The target is the HTH LytTR-type domain-containing protein from Salinivirgaceae, possibly one domain of it. All structures and binding outcomes here are computational estimates drawn from predicted interfaces; none has been measured.

Target, numbered sequentially: MAKDNKLGSLKMRCEYNQISVPFETIMYIESNKEYVTVHTPREKIVCNTPLRLLLYELPQNLFIQTHRNYVVAISQIEALEPSRITLINKEKVPLSKSFRKPLIDTLMEMGVIDRGF

Starting nanobody, the first current lead, also numbered sequentially rather than by an antibody scheme: QVQLVESGGGSVQAGGSLRLSCAASGSISSFNAMAWFRQAPGKGREGVAVIGSTTRYRDAVKGRFTISQDNAKNTLYLQMNSLKPEDTAMYYCAAITSPPGGLLLFYKKNYDYWGQGTQVTVSS

A model of the two together, with the target as the first chain:
Amino acid sequence: MAKDNKLGSLKMRCEYNQISVPFETIMYIESNKEYVTVHTPREKIVCNTPLRLLLYELPQNLFIQTHRNYVVAISQIEALEPSRITLINKEKVPLSKSFRKPLIDTLMEMGVIDRGF
Amino acid sequence: QVQLVESGGGSVQAGGSLRLSCAASGSISSFNAMAWFRQAPGKGREGVAVIGSTTRYRDAVKGRFTISQDNAKNTLYLQMNSLKPEDTAMYYCAAITSPPGGLLLFYKKNYDYWGQGTQVTVSS
């Protein structure tokens, strides 16, 4: 009997391969129309699938959308700014207006921040 | 099994200082992070300060509280200066053996080990 992974994996069908990426290695996912790029510490994985289909596969307790083209692992968020998020690795990811309230509400409910902007 | 025991709580007038201690039964260097949480009556438990690969403070206590540890004594400290009535709470020591990092270091559900708490009361 297979042992369950602690956090699980994102499974994607890419152009020539089925790819499985452990959720704990994903820093963020960016979309470019018909492709996504999954950013991990070791590599960037490009896959010909729209982000909206991957959102169904991503656990909502681990990932949150910050922009129509970006989804971020909550565990990777170091700091919030009005229009962007700084990650632990110092990369910056956009935070658009329509996605601010859900992000702030989530972080406040978790008790990790006192206030929004 | 790791045990955490807080001490150093008490009553103090506003503007005063207290130092909390948290003694661990095992080596504190084995934890990914240690933290102080607090819970005021009728409120949720909230992270106050975390020490690990980085040190992080809740905004309300920045500049007034200092978290530190002494690996030789297996003890975590919280130096609390310029205390305010709003700091009145039960203070808890907590520890975690594995990540996360960043903002989630303040998330209480990530912490596996907890002390029993020590009361801090700040009168005006």

## Phe106Leu

The first mutant changes Phe106, in the binder's CDR3 loop, to leucine. In the current lead its aromatic ring rests against Val112, in a loop of the target. The mutant ranks far worse by computation, and the current lead stays. The model no longer places the binder with confidence, so Leu106's contacts cannot be read. Both side chains are hydrophobic, and the contacts alone do not explain so large a drop.

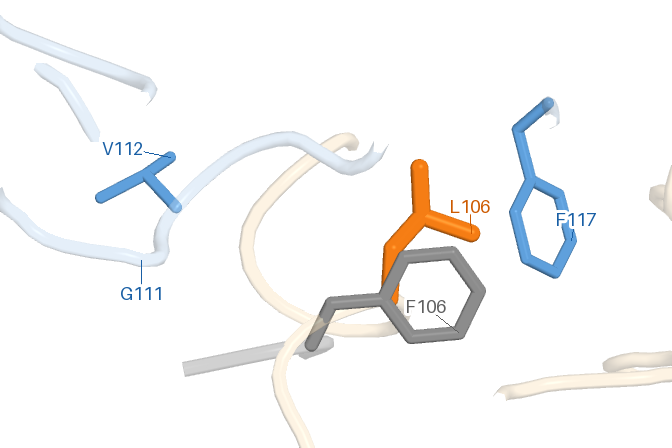
Phe106Leu near target residues Gly111, Val112 and Phe117, with the old side chain gray, the new one orange and the target blue. Dashes in these pictures mark polar contacts in a single prediction; a bond that most other predictions lack is treated as absent in the text.

## Leu105Gly

Next to Phe106 in CDR3 sits Leu105, which has no lasting contact with the target. This mutant trims it to glycine. Computed binding goes down, plainly but not drastically, so the current lead is kept. Gly105 makes no steady contact either. Since glycine is the most flexible residue, the change may loosen the loop that holds its neighbors in place.

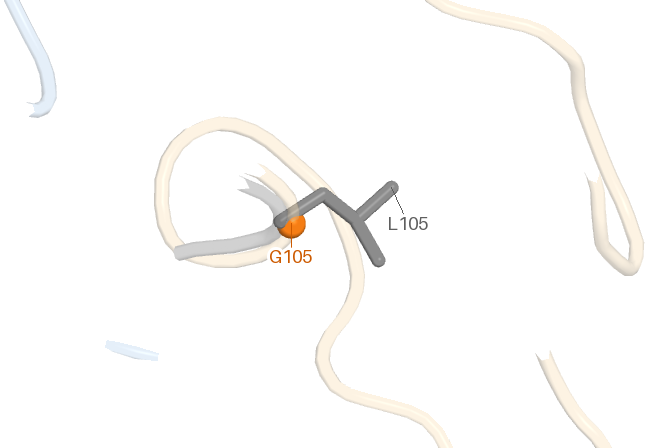
Leu105Gly in CDR3, where no target residue is close enough to be drawn.

## Arg58Ile

Arg58 belongs to CDR2. Its side chain forms a salt bridge with the target's Asp114, lies against that residue, and hydrogen-bonds to the backbone of Gly111. The change puts isoleucine there. It is computed to be highly unfavorable, and Arg58 remains in the current lead. No reliable placement emerges for the mutant. Isoleucine has no charge to offer Asp114, which probably accounts for much of the loss.

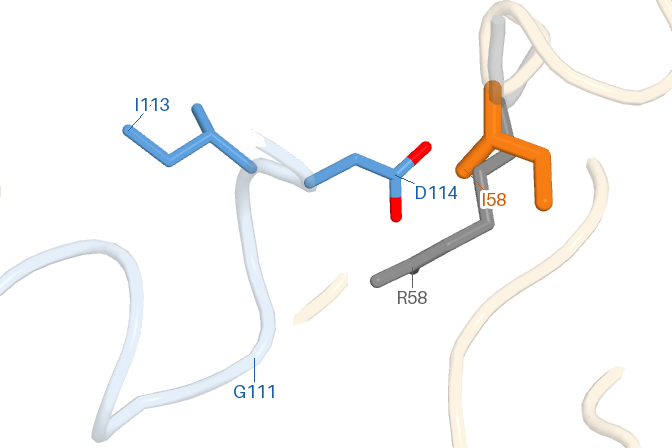
Arg58Ile laid onto the earlier design's pose, with target residues Gly111, Ile113 and Asp114.

## Arg56Phe, Leu104Ile and Phe106Trp

Three changes come together here. Arg56, in CDR2, pairs its charge with the target's Glu78 and hydrogen-bonds to that residue's backbone. Leu104, in CDR3, covers Ile74, Ser75 and Met110, while Phe106 covers Val112. The mutant ranks far worse in the predictions and is dropped. Its pose is too uncertain to show new contacts. Phenylalanine cannot form the salt bridge to Glu78, a likely contributor, but the three effects cannot be separated.

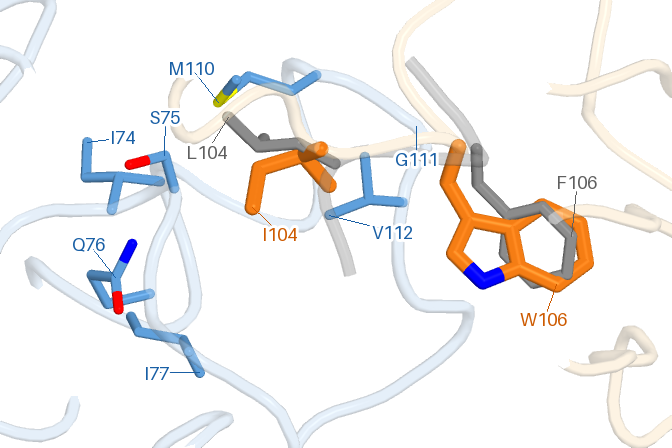
Leu104Ile and Phe106Trp laid onto the earlier design's pose, with target residues Ile74, Ser75, Gln76, Ile77, Met110, Gly111 and Val112.

## Arg56Tyr

Here Arg56 changes alone, to tyrosine, testing the position that holds Glu78 by salt bridge and hydrogen bond. By computation the mutant is worse, though not severely, and the current lead is unchanged. Tyr56 still reaches Glu78, with a hydrogen bond and close packing. What it lacks is a positive charge to set against the glutamate, the probable reason it falls short.

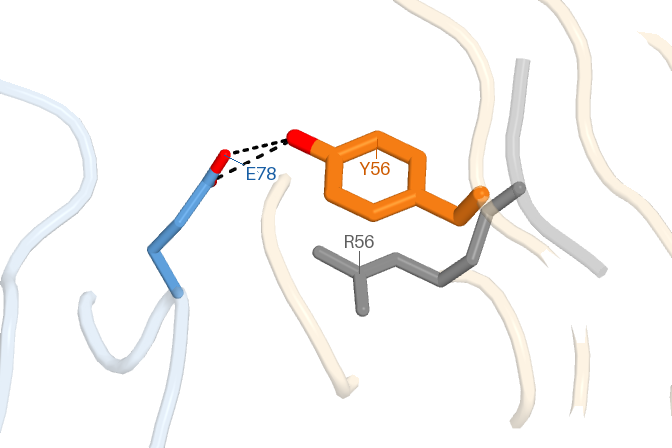
Arg56Tyr beside target residue Glu78.

## Gly101Tyr, Phe106Thr and Tyr107Leu

All three changes fall in CDR3. Gly101 only grazes the target's Ser75 and Ile88; Phe106 lies on Val112; Tyr107 lies on Met110 and Val112. Computed binding goes down steeply, leaving the current lead in place. The new side chains have no dependable position. The mutant removes both aromatic rings facing Met110 and Val112, which may weaken that hydrophobic contact, although the share due to Tyr101 is unknown.

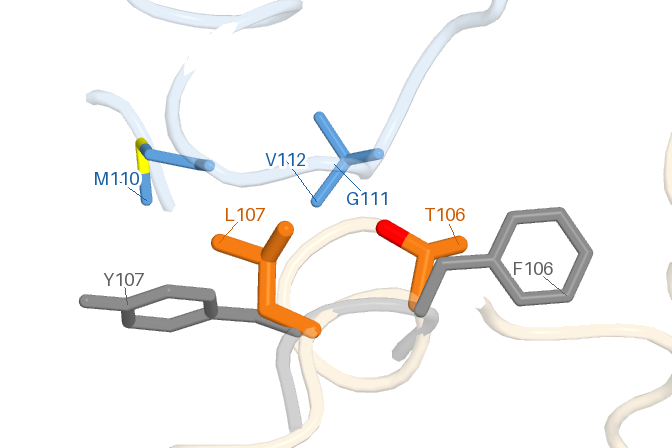
Tyr107Leu and Phe106Thr laid onto the earlier design's pose, with target residues Met110, Gly111 and Val112.

## Tyr107Ile

Tyr107 now changes by itself, to isoleucine. In the current lead it packs against Met110, at the end of a target helix, and Val112 in the loop beyond. The outcome is computed to be strongly unfavorable, so tyrosine stays. The interface is not modelled confidently. Isoleucine is hydrophobic but smaller and not aromatic, so it probably covers less of this surface.

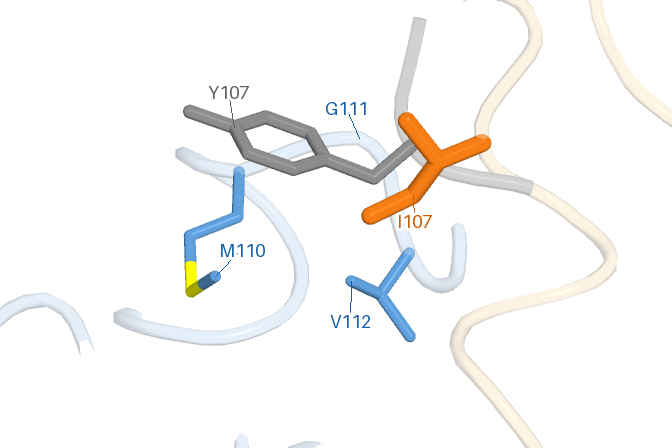
Tyr107Ile near target residues Met110, Gly111 and Val112.

## Arg56Lys, Gly102Asn and Leu103Phe

This mutant keeps a positive charge at position 56 and enlarges two CDR3 residues. Arg56 bonds with Glu78; Gly102 lightly touches Ile77, Glu78 and Ile88; Leu103 sits on Ile77, Val112 and Ile113 and shares a backbone-to-backbone hydrogen bond with Ile77. The prediction ranks it far worse, and the current lead holds. No trustworthy contacts can be listed. Because lysine preserves the charge, the added bulk at 102 and 103 is a reasonable suspect, but not an isolated one.

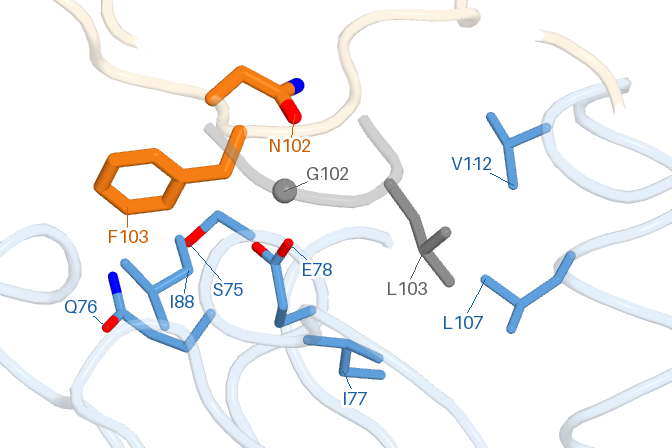
Leu103Phe and Gly102Asn laid onto the earlier design's pose, with target residues Ser75, Gln76, Ile77, Glu78, Ile88, Leu107 and Val112.

## Arg56Tyr, Leu103Trp and Leu104Phe

Arg56Tyr returns, joined by larger aromatic residues at two neighboring CDR3 positions. The old leucines cover Ile77, Val112 and Ile113 (Leu103) and Ile74, Ser75 and Met110 (Leu104). Computed binding drops sharply, and none of the changes is carried forward. The binder's placement is uncertain. Arg56Tyr alone was predicted to cost less, so the bulky rings may add to the damage, singly or together.

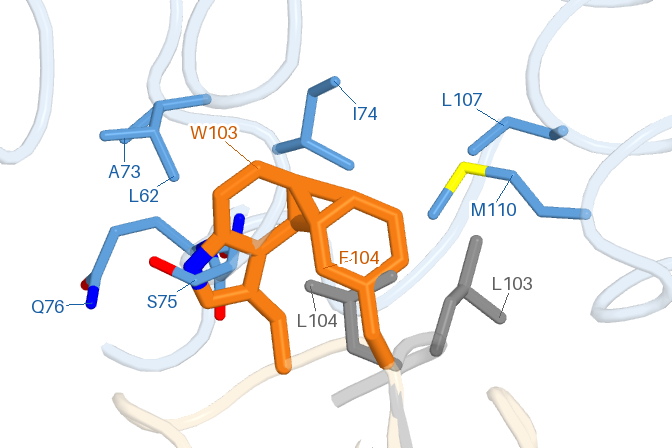
Leu103Trp and Leu104Phe laid onto the earlier design's pose, with target residues Leu62, Ala73, Ile74, Ser75, Gln76, Leu107 and Met110.

## Leu104Phe

One change from the previous mutant is now made alone. Leu104 rests on Ile74, Ser75 and Met110, all in helices of the target; phenylalanine replaces it. The mutant ranks far worse by computation, and Leu104 is retained. Phe104 cannot be placed confidently. It is just as hydrophobic in character, so its larger, rigid ring is the likelier problem: this spot may have room only for leucine's size.

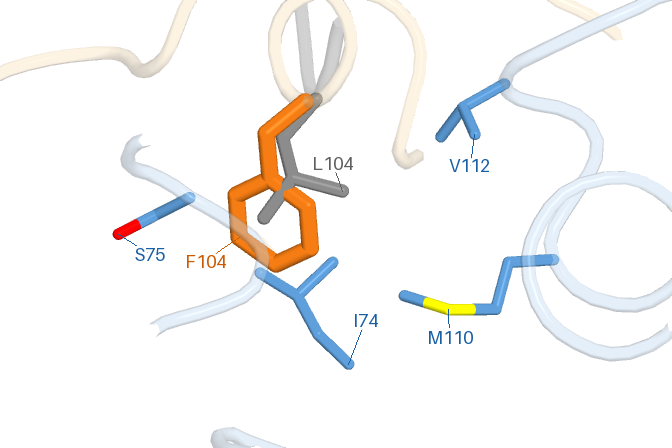
Leu104Phe near target residues Ile74, Ser75, Met110 and Val112.

## Pro100Val

Pro100 lies early in CDR3 and makes only slight contact with the target's Ser75. The change is to valine. It is computed to be favorable, a plain gain, and the mutant becomes the current lead. Val100 has no steady contact with the target, so the contacts do not explain the improvement. Valine lacks proline's rigid ring, and an altered loop shape is one possibility.

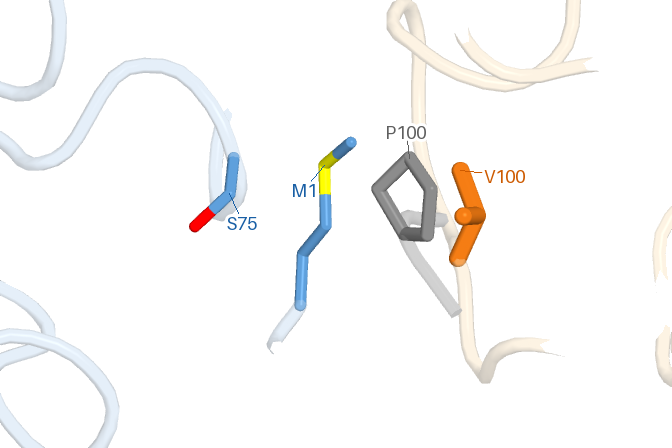
Pro100Val near target residues Met1 and Ser75.

## Gly102Ile, Phe106Gln and Asn110Arg

Working from the lead with Val100, this mutant makes three CDR3 changes. Gly102 skims Ile77, Glu78 and Ile88; Phe106 packs on Val112; Asn110 has no lasting contact. Computed binding falls heavily, and the current lead is unaltered. The new contacts are unresolved. Glutamine is polar and suits hydrophobic Val112 poorly, which may contribute alongside the other two changes.

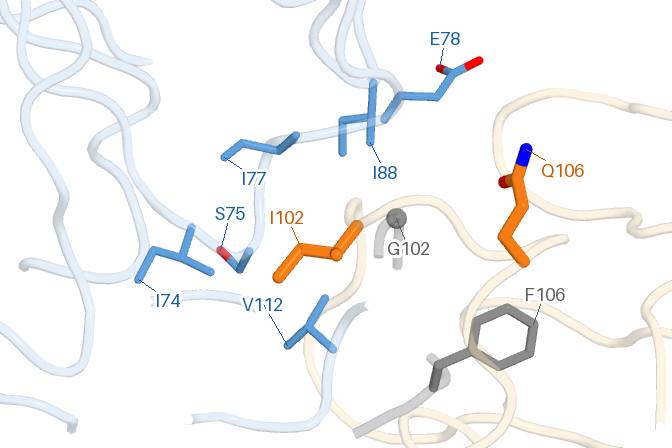
Gly102Ile and Phe106Gln near target residues Ile74, Ser75, Ile77, Glu78, Ile88 and Val112.

## Ile96Ser, Phe106Leu and Asn110Ser

Phe106Leu is tried again, now beside Val100 and with two further CDR3 changes. Ile96 and Asn110 have no steady target contact; Phe106 covers Val112. The mutant ranks better in the predictions, by a plain margin, and becomes the current lead. Leu106 still packs on Val112, while Ser96 and Ser110 touch nothing steadily. Elsewhere, the backbone of Ala60 gains a hydrogen bond to Asp114, and Leu103 reaches Leu107. Leucine evidently can serve at 106 in this setting, but which change brings the gain is unresolved.

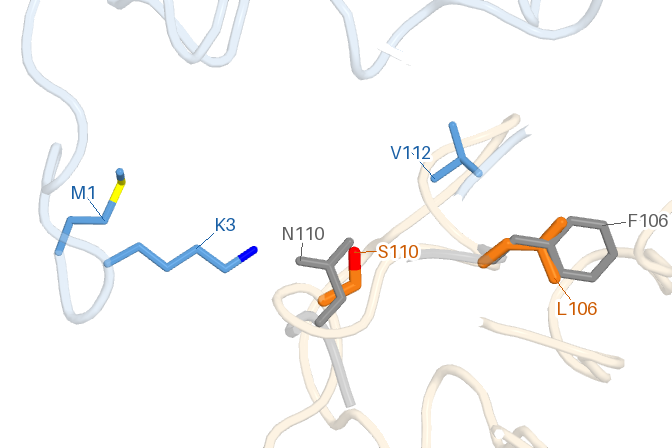
Phe106Leu and Asn110Ser near target residues Met1, Lys3 and Val112.

## Leu103Gln, Leu104Arg and Tyr107Leu

In the new lead, Leu103 touches Ile77, Glu78, Leu107, Val112 and Ile113; Leu104 covers Ile74 and Ser75; Tyr107 covers Met110 and Val112. All three change at once. The result is computed to be very unfavorable, and the lead is kept. Its pose cannot be trusted. Glutamine and arginine bring polarity and charge to a largely hydrophobic patch, a likely part of the cost.

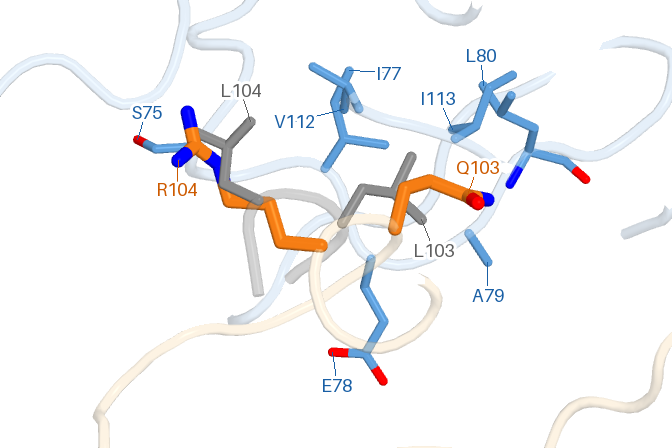
Leu103Gln and Leu104Arg near target residues Ser75, Ile77, Glu78, Ala79, Leu80, Val112 and Ile113.

## Arg56Glu, Gly102Ser and Leu106Ile

This mutant reverses the charge at Arg56, the partner of Glu78. It also changes Gly102, which brushes Ile77, Glu78 and Ile88, and Leu106, which packs on Val112. It ranks far worse by computation, so the current lead continues. No clear contacts can be assigned. Glutamate facing Glu78 should repel it, the plainest candidate cause, though the other changes may matter too.

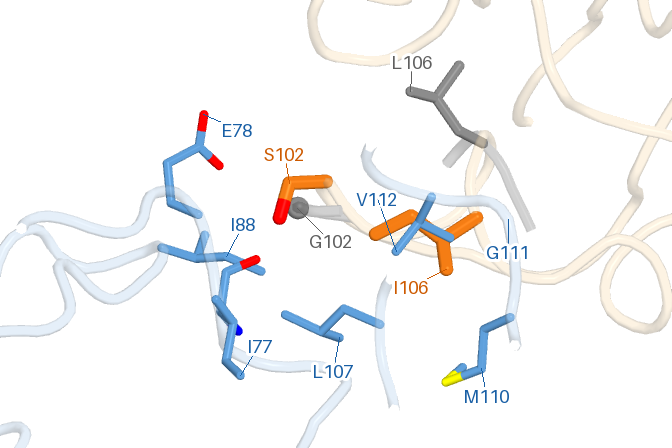
Leu106Ile and Gly102Ser laid onto the earlier design's pose, with target residues Ile77, Glu78, Ile88, Leu107, Met110, Gly111 and Val112.

## Arg56Gly

Arg56 changes alone again, this time to glycine, which removes the whole side chain that bonds to Glu78. Computed binding goes down by a large amount, and arginine stays. Gly56 has no steady contact. Also missing are the Ala60 backbone hydrogen bond to Asp114, Leu103's contact with Ile113 and Leu104's with Ile74. Losing the charged anchor probably unsettles the neighboring contacts.

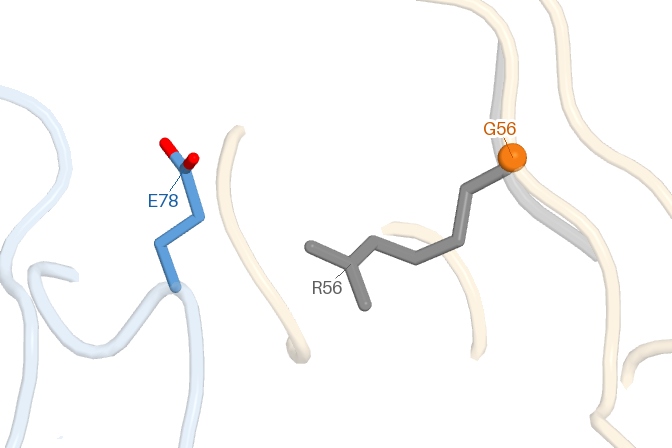
Arg56Gly beside target residue Glu78.

## Leu103Val

Leu103, with its five-residue contact and its backbone hydrogen bond to Ile77, is shortened to valine. The mutant is computed to be far less favorable and is not carried forward. Val103 keeps the backbone bond and still meets Ile77, Val112 and Ile113, but loses Glu78 and Leu107, and the binder's pose shifts. The shorter side chain probably fills this site less well.

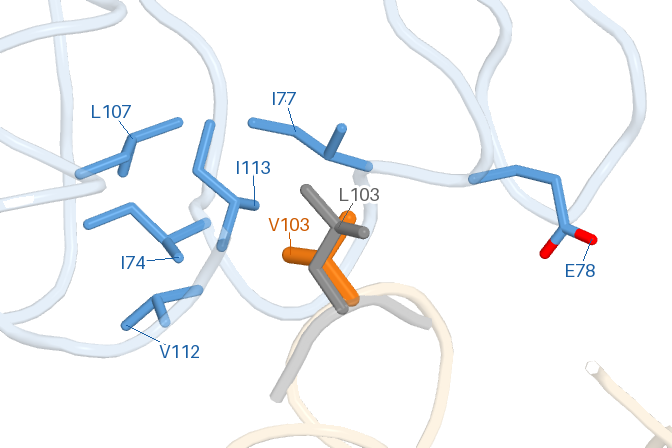
Leu103Val near target residues Ile74, Ile77, Glu78, Leu107, Val112 and Ile113.

## The final design

The best design overall is the current lead carrying Pro100Val, Ile96Ser, Phe106Leu and Asn110Ser. It is predicted to rank far better than the start, with a confidently modelled interface.

Final design: QVQLVESGGGSVQAGGSLRLSCAASGSISSFNAMAWFRQAPGKGREGVAVIGSTTRYRDAVKGRFTISQDNAKNTLYLQMNSLKPEDTAMYYCAASTSPVGGLLLLYKKSYDYWGQGTQVTVSS

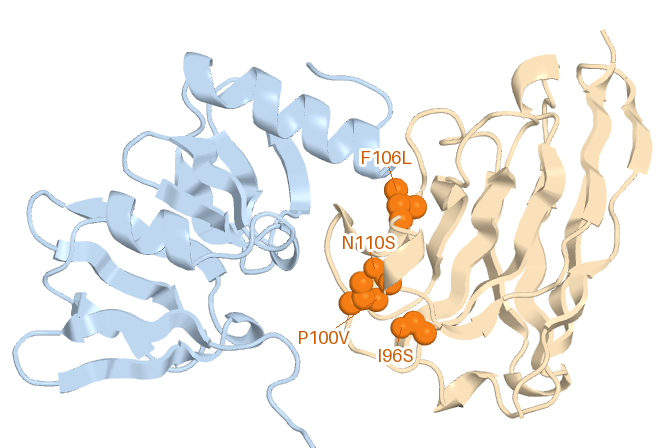
The whole final complex, with the target pale blue, the binder pale orange and the side chains that differ from the start as orange spheres.

## What this target wants from a binder

The predictions favor two positive charges in CDR2 beside a hydrophobic CDR3. Arg56 answers Glu78: tyrosine costs something and glycine much more, while phenylalanine, lysine and glutamate appear only in groups that fail by computation. Arg58 answers Asp114, and uncharged isoleucine is a poor substitute.

In CDR3, leucine is favored at 103 and 104. Valine at 103 and phenylalanine at 104 are each predicted to be costly alone; other replacements there were seen only in combination. Tyrosine is favored at 107, where isoleucine alone does badly. Position 106 needs a hydrophobic residue over Val112, but context matters: leucine fares poorly in the starting design and well in the later one.

Positions without firm contacts still count. Leu105 is better kept than cut to glycine, and Val100 helps for reasons the contacts do not show. Best avoided are negative charge facing Glu78 or Asp114 and, more tentatively, polar residues at 103, 104 and 106 or bulk at Gly101 and Gly102, which were tested only alongside other changes.